# Mutating a nanobody against a bacterial branched-chain amino acid aminotransferase

Target, a bacterial branched-chain amino acid aminotransferase: MFALLPIPNASEGRLALMTQQTTFSLEPNPNALDAATREALMRDPAFGRVFTDHMVTITWREGQGWQDAKVTARKPFSIDPACSVLHYGQEIFEGMKAYRGADGAVTLFRPLENARRFQASAKRMAMPALPESLFLEAIEQLVRVDQAWVPHGSGSLYLRPFMFANEVFLGIKPAFLASSRPPSLFSA

Starting nanobody, numbered sequentially along the chain: QVQLQESGGGLVQAGGSLRLSCAASGRIDDSYAMGWFRQAPGKEREFVAAIRGYSGRTYDADSVKGRFAISRDNAKNTVYLQMNSLKPEDTAVYYCAATERLLLRYTPSGMDYWGQGTQVTVSS

This is the structural model for those sequences.
């Protein structure tokens, strides 16, 4: 699993990262599934609801850009109920697959196209564009740590890059004052 | 669609240095990883070094680590292999290669494009 946790800003921020190398910290999952358990889950026809052992996160902060790239155990996010994604649906995602070839090597086909679509989606949703290099490195780091989950033969490991706005807004403007229920407020 | 042209091979004394170049024509952008493989007589083609266009990160085979350095000039669409402290065991045909795939391990089967090769001979 692959996740990005940007801090929204009032203006779009983007770093030029042509020559930047970003180091992803790695905190291996101490509770990663053993091979027998993983293989049993992978044989199950309902396998498509099983997640792998790790996730990748990167954070964007206004005025600071992209930072805190890390690989950790898969775990829930802690989010504030006022988080903008819950109120405005400000999120984007991608989908791609990793495959294991006959020689055992793990590969992804043309992942830069996914990275570019992710940037176009971010622009449409008024979110900062993740540099292509960070997207691709995040994918590589995740697949490397979880490569045992890539099935042999014709199967694949599905990857879900996504990004959501987690800014906590400071107020809600009333939309309807005559209602006996709290008004629903939707901004445009 | 991509054509790769190696140059810079030749005969060199052990302990010497040589610099290989690989010029790419056609559409090359930061989506490509480019690198070098080599094949000694009677052996299989093996990985030497690669550079990822999108990050500039380099990868070296253990047998050449510390002696060879790969670099890229994006303006010229060219990769270089600086080979120092050459040994007779480095004698091989050196091939430039490129791929649009993201590979966890660089193998010949993972590469999409190949050059014609350039001979490097290291005499004792």
């Amino acid at each position: 699993m692959f996740a990005l946790l940007p801090i929204p800003n009032a203006s779009e921020g983007r770093l030029a990262l042509m020559t930047q190398q970003t180091t992803f910290s790695l905190e291996p999952n101490p509770n990663a599934l053993d091979a027998a358990t993983r293989e049993a889950l992978m044989r199950d026809p309902a396998f498509g609801r099983v997640f792998t052992d790790h996730m990748v996160t990167i954070t964007w902060r206004e005025g600071q850009g992209w930072q805190d790239a890390k690989v950790t155990a898969r775990k829930p996010f802690s989010i504030d109920p006022a988080c903008s994604v819950l109120h405005y649906g400000q999120e984007i995602f991608e989908g791609m697959k990793a495959y294991r070839g006959a020689d055992g090597a793990v590969t992804l086909f043309r992942p830069l196209e996914n990275a570019r679509r992710f940037q176009a989606s971010a622009k449409r949703m008024a979110m900062p564009a993740l540099p292509e290099s960070l997207f691709l490195e995040a994918i590589e780091q995740l697949v490397r740590v979880d490569q045992a989950w890539v099935p042999h033969g014709s199967g694949s490991l599905y990857l879900r890059p996504f990004m959501f706005a987690n800014e906590v807004f400071l107020g809600i403007k009333p939309a309807f004052l005559a209602s006996s229920r709290p008004p629903s407020l939707f901004s445009a | 669609q991509v054509q790769l042209q190696e140059s810079g091979g030749g005969l060199v004394q052990a302990g010497g240095s040589l610099r290989l170049s690989c010029a790419a024509s056609g559409r090359i952008d930061d989506s490509y990883a480019m690198g070098w493989f080599r094949q000694a007589p009677g052996k299989e083609r093996e990985f030497v070094a690669a550079i990822r266009g999108y990050s500039g990160r380099t990868y070296d085979a253990d047998s050449v680590k510390g002696r060879f350095a790969i670099s890229r000039d994006n303006a010229k669409n060219t990769v270089y292999l600086q080979m120092n402290s050459l040994k007779p065991e480095d004698t091989a045909v050196y091939y430039c290669a490129a791929t649009e795939r993201l590979l966890l391990r660089y193998t010949p089967s993972g590469m999409d494009y190949w050059g014609q090769g350039t001979q490097v001979t290291v005499s004792s």

All structures and binding effects here are predictions, not measurements.

## Step 1: L102I

Leu102 in the nanobody's CDR3 pairs its backbone with target Leu108 and packs against that residue, Pro111 and Glu140. L102I comes out ahead in the prediction and becomes the current lead.

In a shifted pose, Ile102 keeps those contacts, reaches target Ile139 and adds a backbone hydrogen bond to target Thr107. Branching closer to the backbone may suit this largely nonpolar patch.

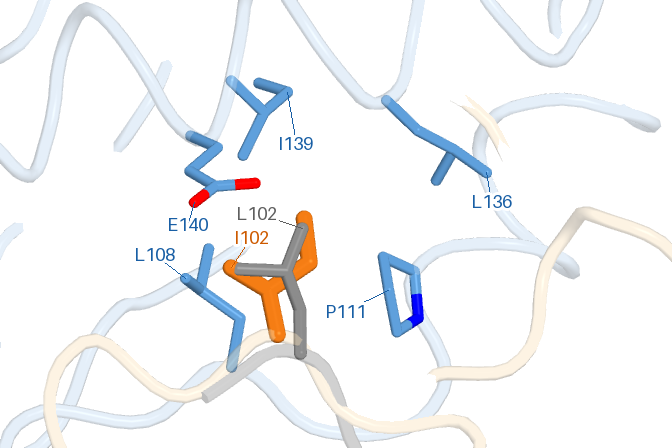
L102I beside target Leu108, Pro111 and Ile139, with the old side chain in gray, the new one in orange and target residues in blue. Only one of the repeated predictions is pictured each time, with dashes for its possible hydrogen bonds; only those that persist from model to model count as bonds in the text.

## Step 2: I102V+L104V

Ile102 lies against target Leu108, Pro111 and Ile139, while binder Leu104 covers target Val106, Val143, Arg144 and Gln147. The double mutant scores far below the current lead and is dropped.

No reliable pose emerges. Valine is one carbon smaller than either original, so one or both sites may be underfilled.

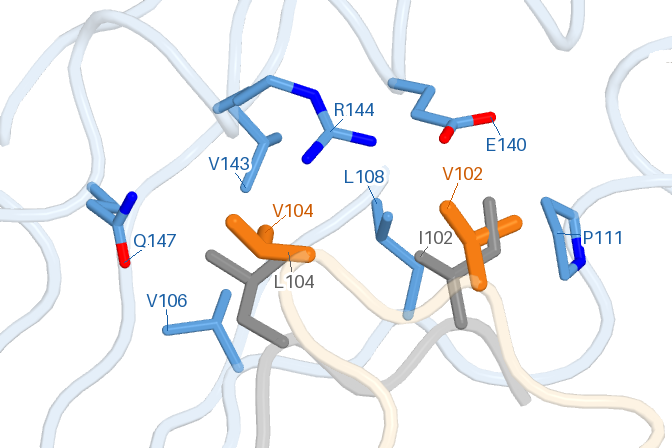
I102V+L104V with target Val106, Leu108, Pro111 and Val143.

## Step 3: D29S

Asp29 in CDR1 forms a salt bridge with target Arg116 but also sits near target Glu132. D29S is predicted to strengthen binding and is kept.

Ser29 only grazes target Leu112, and a shift brings binder Arg101 against target Thr107. Relieving the repulsion between two acids may outweigh the lost salt bridge.

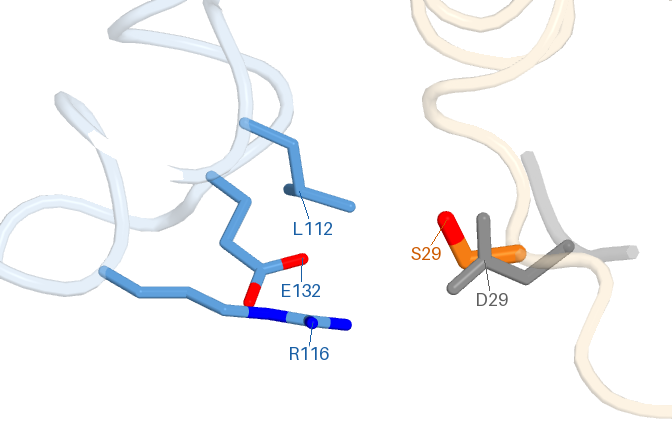
D29S with target Leu112, Arg116 and Glu132.

## Step 4: Y32L+G56R+R57N

Binder Tyr32 and Gly56 have no stable contacts, while Arg57 in CDR2 pairs with target Glu137. The combination scores above the current lead and replaces it.

Leu32 in CDR1 now packs against target Pro111, Leu112 and Leu136, whereas binder Arg56 and Asn57 find no lasting partner. The pose adjusts, and binder Asp30 gains a salt bridge to target Arg116. The new hydrophobic packing is a plausible reason, though no mutation is tested alone.

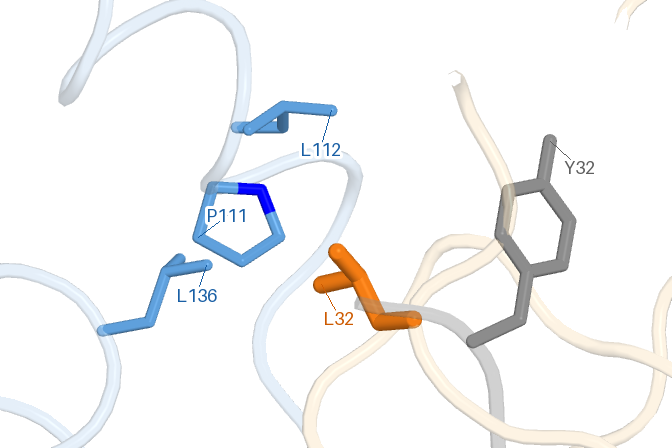
Y32L with target Pro111, Leu112 and Leu136.

## Step 5: R52Y+S55A

In CDR2, Arg52 forms a salt bridge with target Glu140, close to target Arg144, and Ser55 brushes target Glu137. This pair falls far behind in the prediction and is discarded.

The variant cannot be placed with confidence. Losing the charge that faces Glu140 is a likely cause, but S55A may contribute.

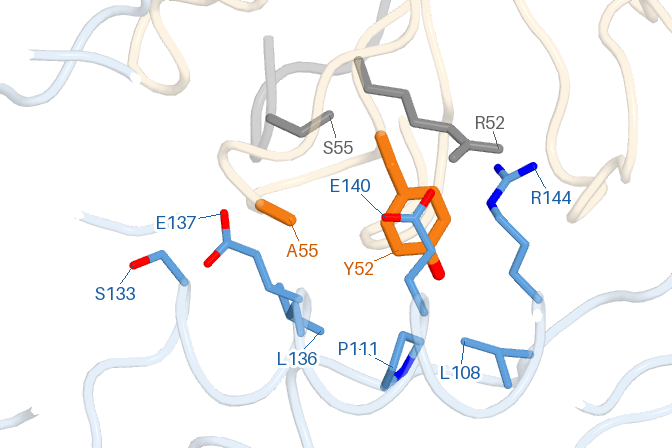
R52Y+S55A with target Glu137, Glu140 and Arg144.

## Step 6: S55K

Binder Ser55 makes only glancing contact with target Glu137. S55K scores level with the current lead and is not adopted.

Lys55 forms salt bridges with target Glu137 and Glu140, while binder Tyr54 stops packing against both. The gain and loss may cancel.

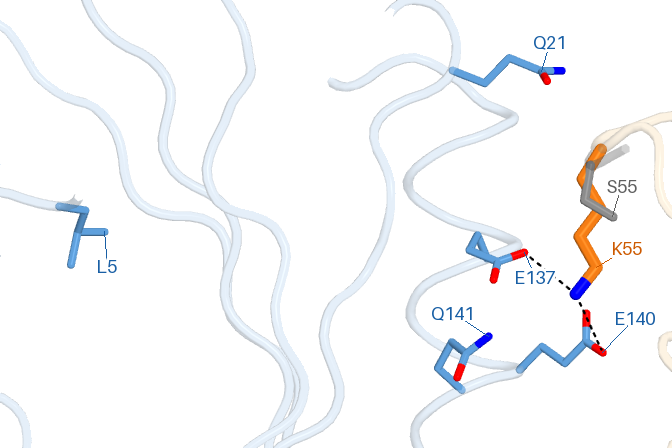
S55K with target Glu137, Glu140 and Gln141.

## Step 7: R101T+R105S

In CDR3, Arg101 rests on target Phe109, and Arg105 hydrogen-bonds to the backbone of target Asp103. Together the mutations are predicted to weaken binding greatly, so the current lead stands.

Thr101 touches target Thr107 and Phe109, but Ser105 holds nothing. As the pose moves, binder Asp30 loses its salt bridge and Leu32 much of its packing, suggesting that the damage spreads to CDR1.

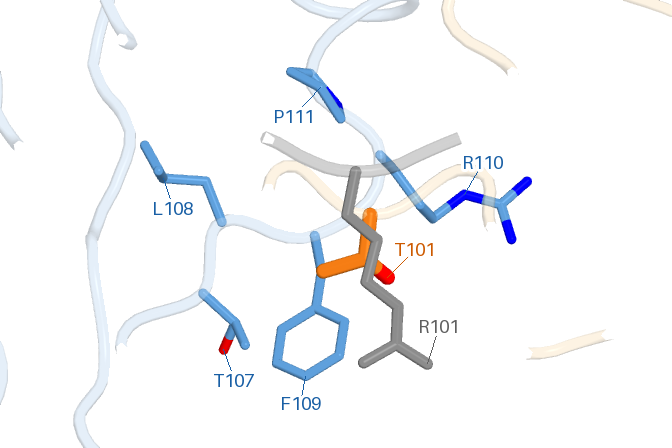
R101T with target Thr107 and Phe109.

## Step 8: Y54K+I102W

Binder Tyr54 lies along the target helix from Ser133 to Glu140, and binder Ile102 fills the patch around target Leu108 and Ile139. The variant comes out far behind and is set aside.

The nanobody adopts a different pose. Trp102 still pairs with target Leu108 but misses Ile139, and Lys54 ends up near the target's positive Arg116. Excess bulk, repulsion and lost helix packing could each play a part.

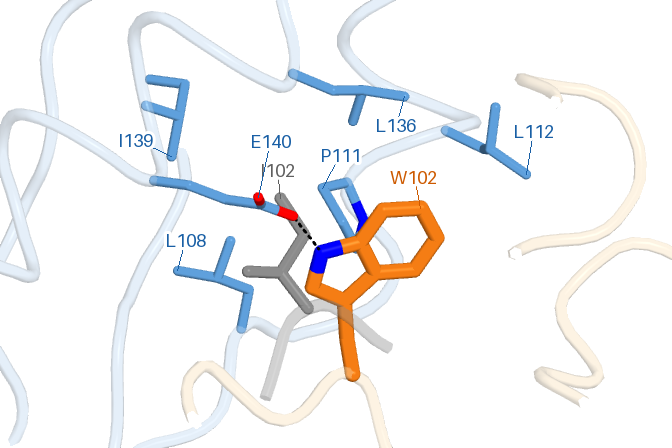
I102W with target Leu108, Pro111, Leu112 and Glu140.

## Step 9: G53M+L103S

Binder Gly53 has no regular partner, and Leu103 in CDR3 leans on target Thr107. The prediction puts this pair ahead, and both mutations carry forward.

Met53 makes no stable contact either. Ser103 hydrogen-bonds to target Thr107, which loses its bond to the binder's Ile102 backbone as the pose shifts. A small hydroxyl side chain may suit threonine better, although an indirect effect of Met53 is possible.

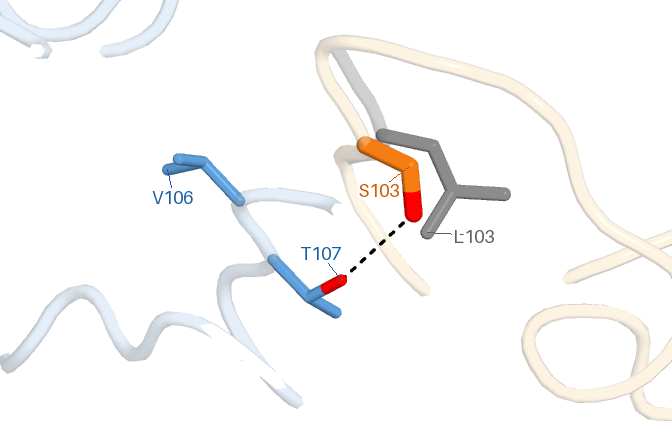
L103S with target Val106 and Thr107.

## Step 10: R101D

Binder Arg101 lies across target Thr107 and Phe109. R101D scores far below the current lead, which stays in place.

In a shifted pose, Asp101 instead contacts target Ala105 and the backbone of target Val106. This displacement along the strand may account for the drop.

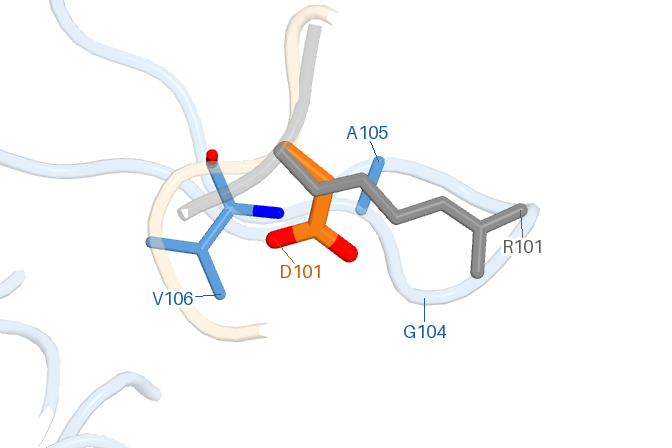
R101D with target Gly104, Ala105 and Val106, the old binder laid onto the new pose.

## Step 11: R56Q+R101I+L104A

On the binder, Arg56 skims target Gln21, Arg101 contacts target Thr107 and Phe109, and Leu104 spans target Val106, Val143, Arg144 and Gln147. Predicted binding weakens sharply, and none of the mutations is kept.

Gln56 has no steady partner, and Ile101 retains the arginine's contacts. Ala104 keeps its backbone bond to target Val106 but no longer reaches the helix, which may be the main cost. The pose also shifts, parting binder Thr107 from target Asp103.

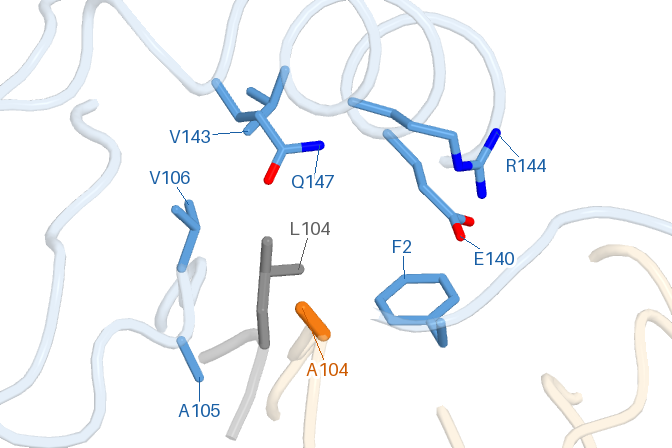
L104A with target Val106, Val143, Arg144 and Gln147.

## Step 12: S29R

Binder Ser29 lightly touches target Leu112 and Arg116. With S29R the prediction is essentially unchanged, so serine stays.

Arg29 makes the same faint contacts, suggesting that it adds little at this edge of the site.

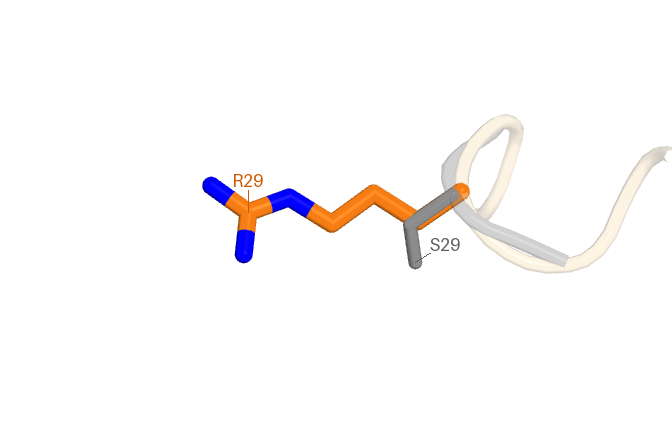
S29R, with no target residue near enough to draw.

## Step 13: R56H

Binder Arg56 just reaches target Gln21. R56H roughly ties with the current lead and is not retained.

His56 has no persistent contact, so that light touch probably matters little.

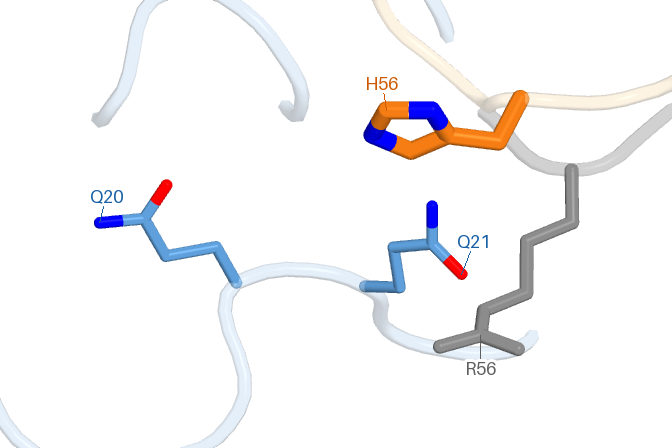
R56H with target Gln20 and Gln21.

## Step 14: E100K

Glu100 in CDR3 forms a salt bridge with target Arg110. Reversing the charge leaves predicted binding about the same, and the current lead holds.

Lys100 now sits near a like charge, so the contacts do not explain the lack of a penalty.

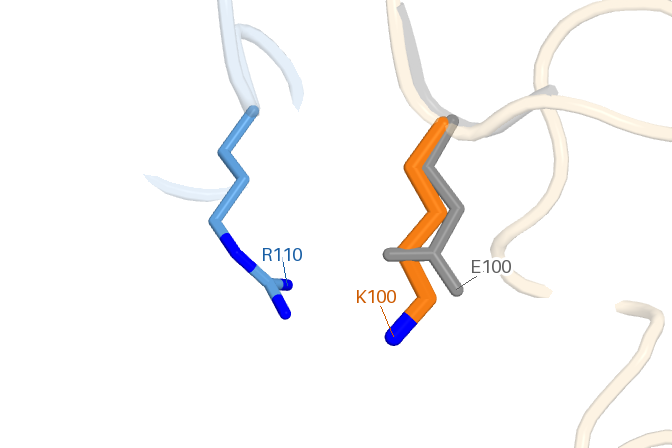
E100K with target Arg110.

## Step 15: S31I+R101D+G110N

Binder Ser31 and Gly110 lack stable contacts, while Arg101 packs against target Thr107 and Phe109. The triple mutant comes out ahead and becomes the current lead.

Ile31 remains without a partner, and Asn110 brushes target Asp103, Ala105 and Thr107. Asp101 keeps the arginine's packing and adds a hydrogen bond to the backbone of target Arg110. Since R101D alone scores far lower in step 10, one or both companions probably help it stay in place.

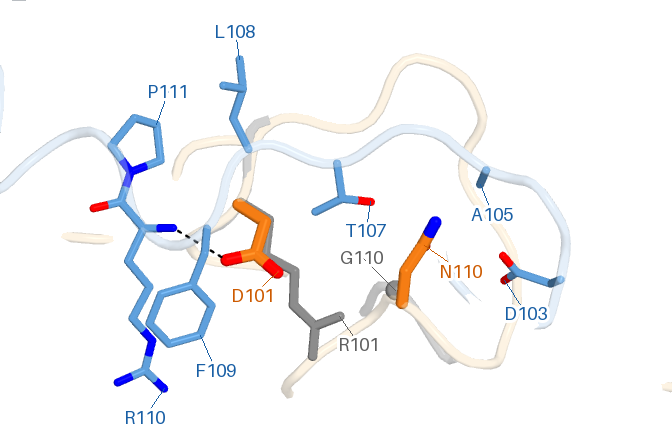
R101D+G110N with target Asp103, Thr107, Phe109 and Arg110.

## Step 16: Y54I

Binder Tyr54 covers target Ser133, Leu136 and Glu137 and hydrogen-bonds to Glu140. Y54I scores on a par with the current lead, so tyrosine remains.

Ile54 packs only against target Ser133, and binder Arg52 and Ile102 also lose some packing. The tyrosine may contribute less than its contacts suggest.

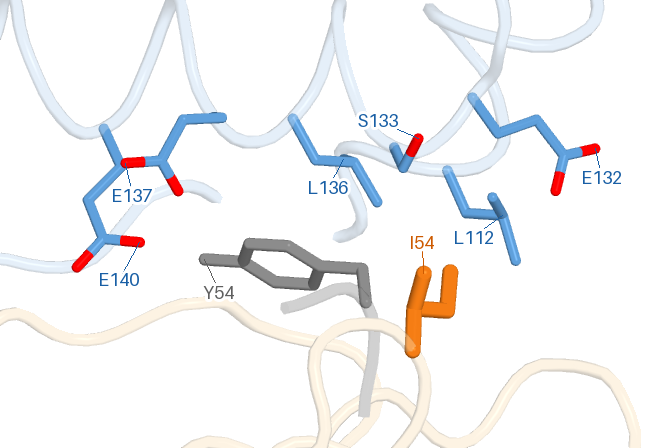
Y54I with target Ser133, Leu136, Glu137 and Glu140.

## Step 17: D30S+L32Q+S103D

On the binder, Asp30 pairs with target Arg116, Leu32 sits on target Pro111, Leu112 and Leu136, and Ser103 bonds to target Thr107. The combination lands far behind in the prediction and is rejected.

No dependable pose is found. Removing a salt bridge, making a hydrophobic contact polar and adding charge beside the strand could each be responsible.

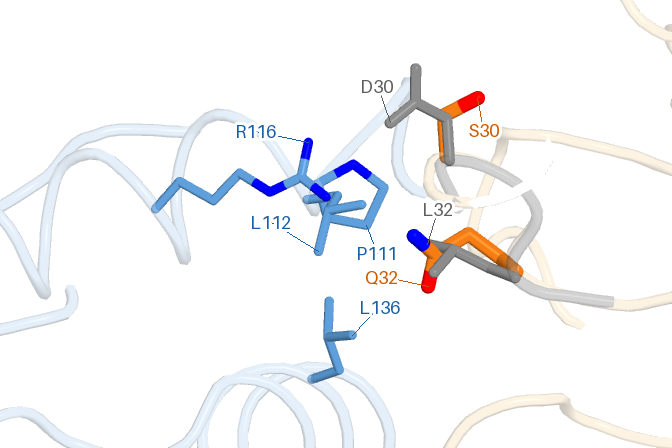
D30S+L32Q with target Pro111, Leu112, Arg116 and Leu136, the variant laid onto the earlier design's pose.

## Step 18: R56E

Binder Arg56 has only marginal contact with target Gln21. R56E makes no appreciable difference to predicted binding and is left out.

Glu56 grazes the same residue, while a shift brings binder Asp30 against target Leu112. Charge seems unimportant at position 56.

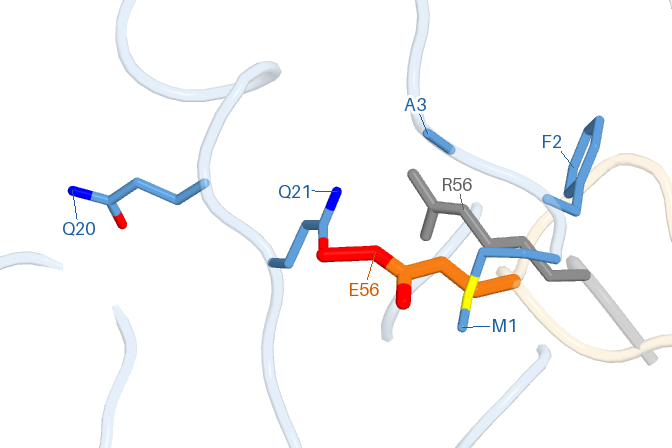
R56E with target Met1, Phe2, Gln20 and Gln21.

## What this target wants from a binder

The best design comes from step 15 and carries D29S+S31I+Y32L+G53M+G56R+R57N+R101D+L102I+L103S+G110N. It scores far above the starting nanobody, with a confidently predicted interface.

Final sequence: QVQLQESGGGLVQAGGSLRLSCAASGRISDILAMGWFRQAPGKEREFVAAIRMYSRNTYDADSVKGRFAISRDNAKNTVYLQMNSLKPEDTAVYYCAATEDISLRYTPSNMDYWGQGTQVTVSS

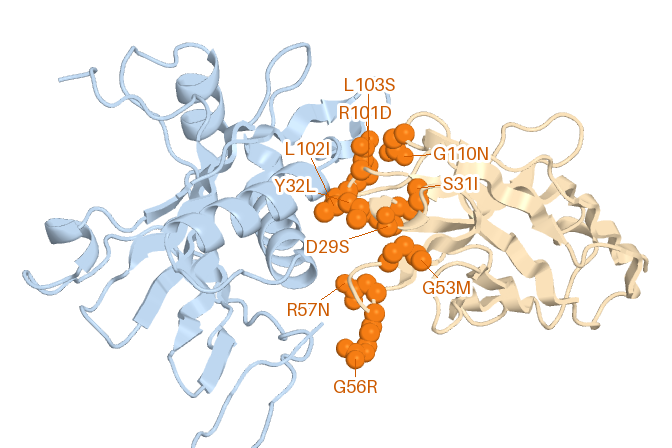
The final complex, with the target in pale blue, the binder in pale orange and side chains that differ from the start as orange spheres.

The predictions favor a CDR3 whose backbone pairs with target Val106 and Leu108, with medium-sized hydrophobic side chains, Ile102 and Leu104, reaching the neighboring helix. Between them, serine at binder position 103 suits target Thr107. Binder Arg105, Thr107 and Ser109 supply hydrogen bonds to target Asp103. Aspartate at binder position 101 is favored only alongside S31I+G110N.

Around this core, the favored design places Leu32 on the target's Pro111, Leu112 and Leu136 patch, Asp30 opposite target Arg116, and Arg52 opposite target Glu140. Binder positions 54, 55, 56 and 100 tolerate the single mutations tried, and position 29 does better with serine or arginine than with aspartate.

The predictions argue against shrinking the side chains at binder positions 102 and 104, putting a bulky ring at 102, making 32 polar, or removing Arg52 or Arg105. Each of these warnings rests on combined mutations, so the share due to any one residue remains uncertain.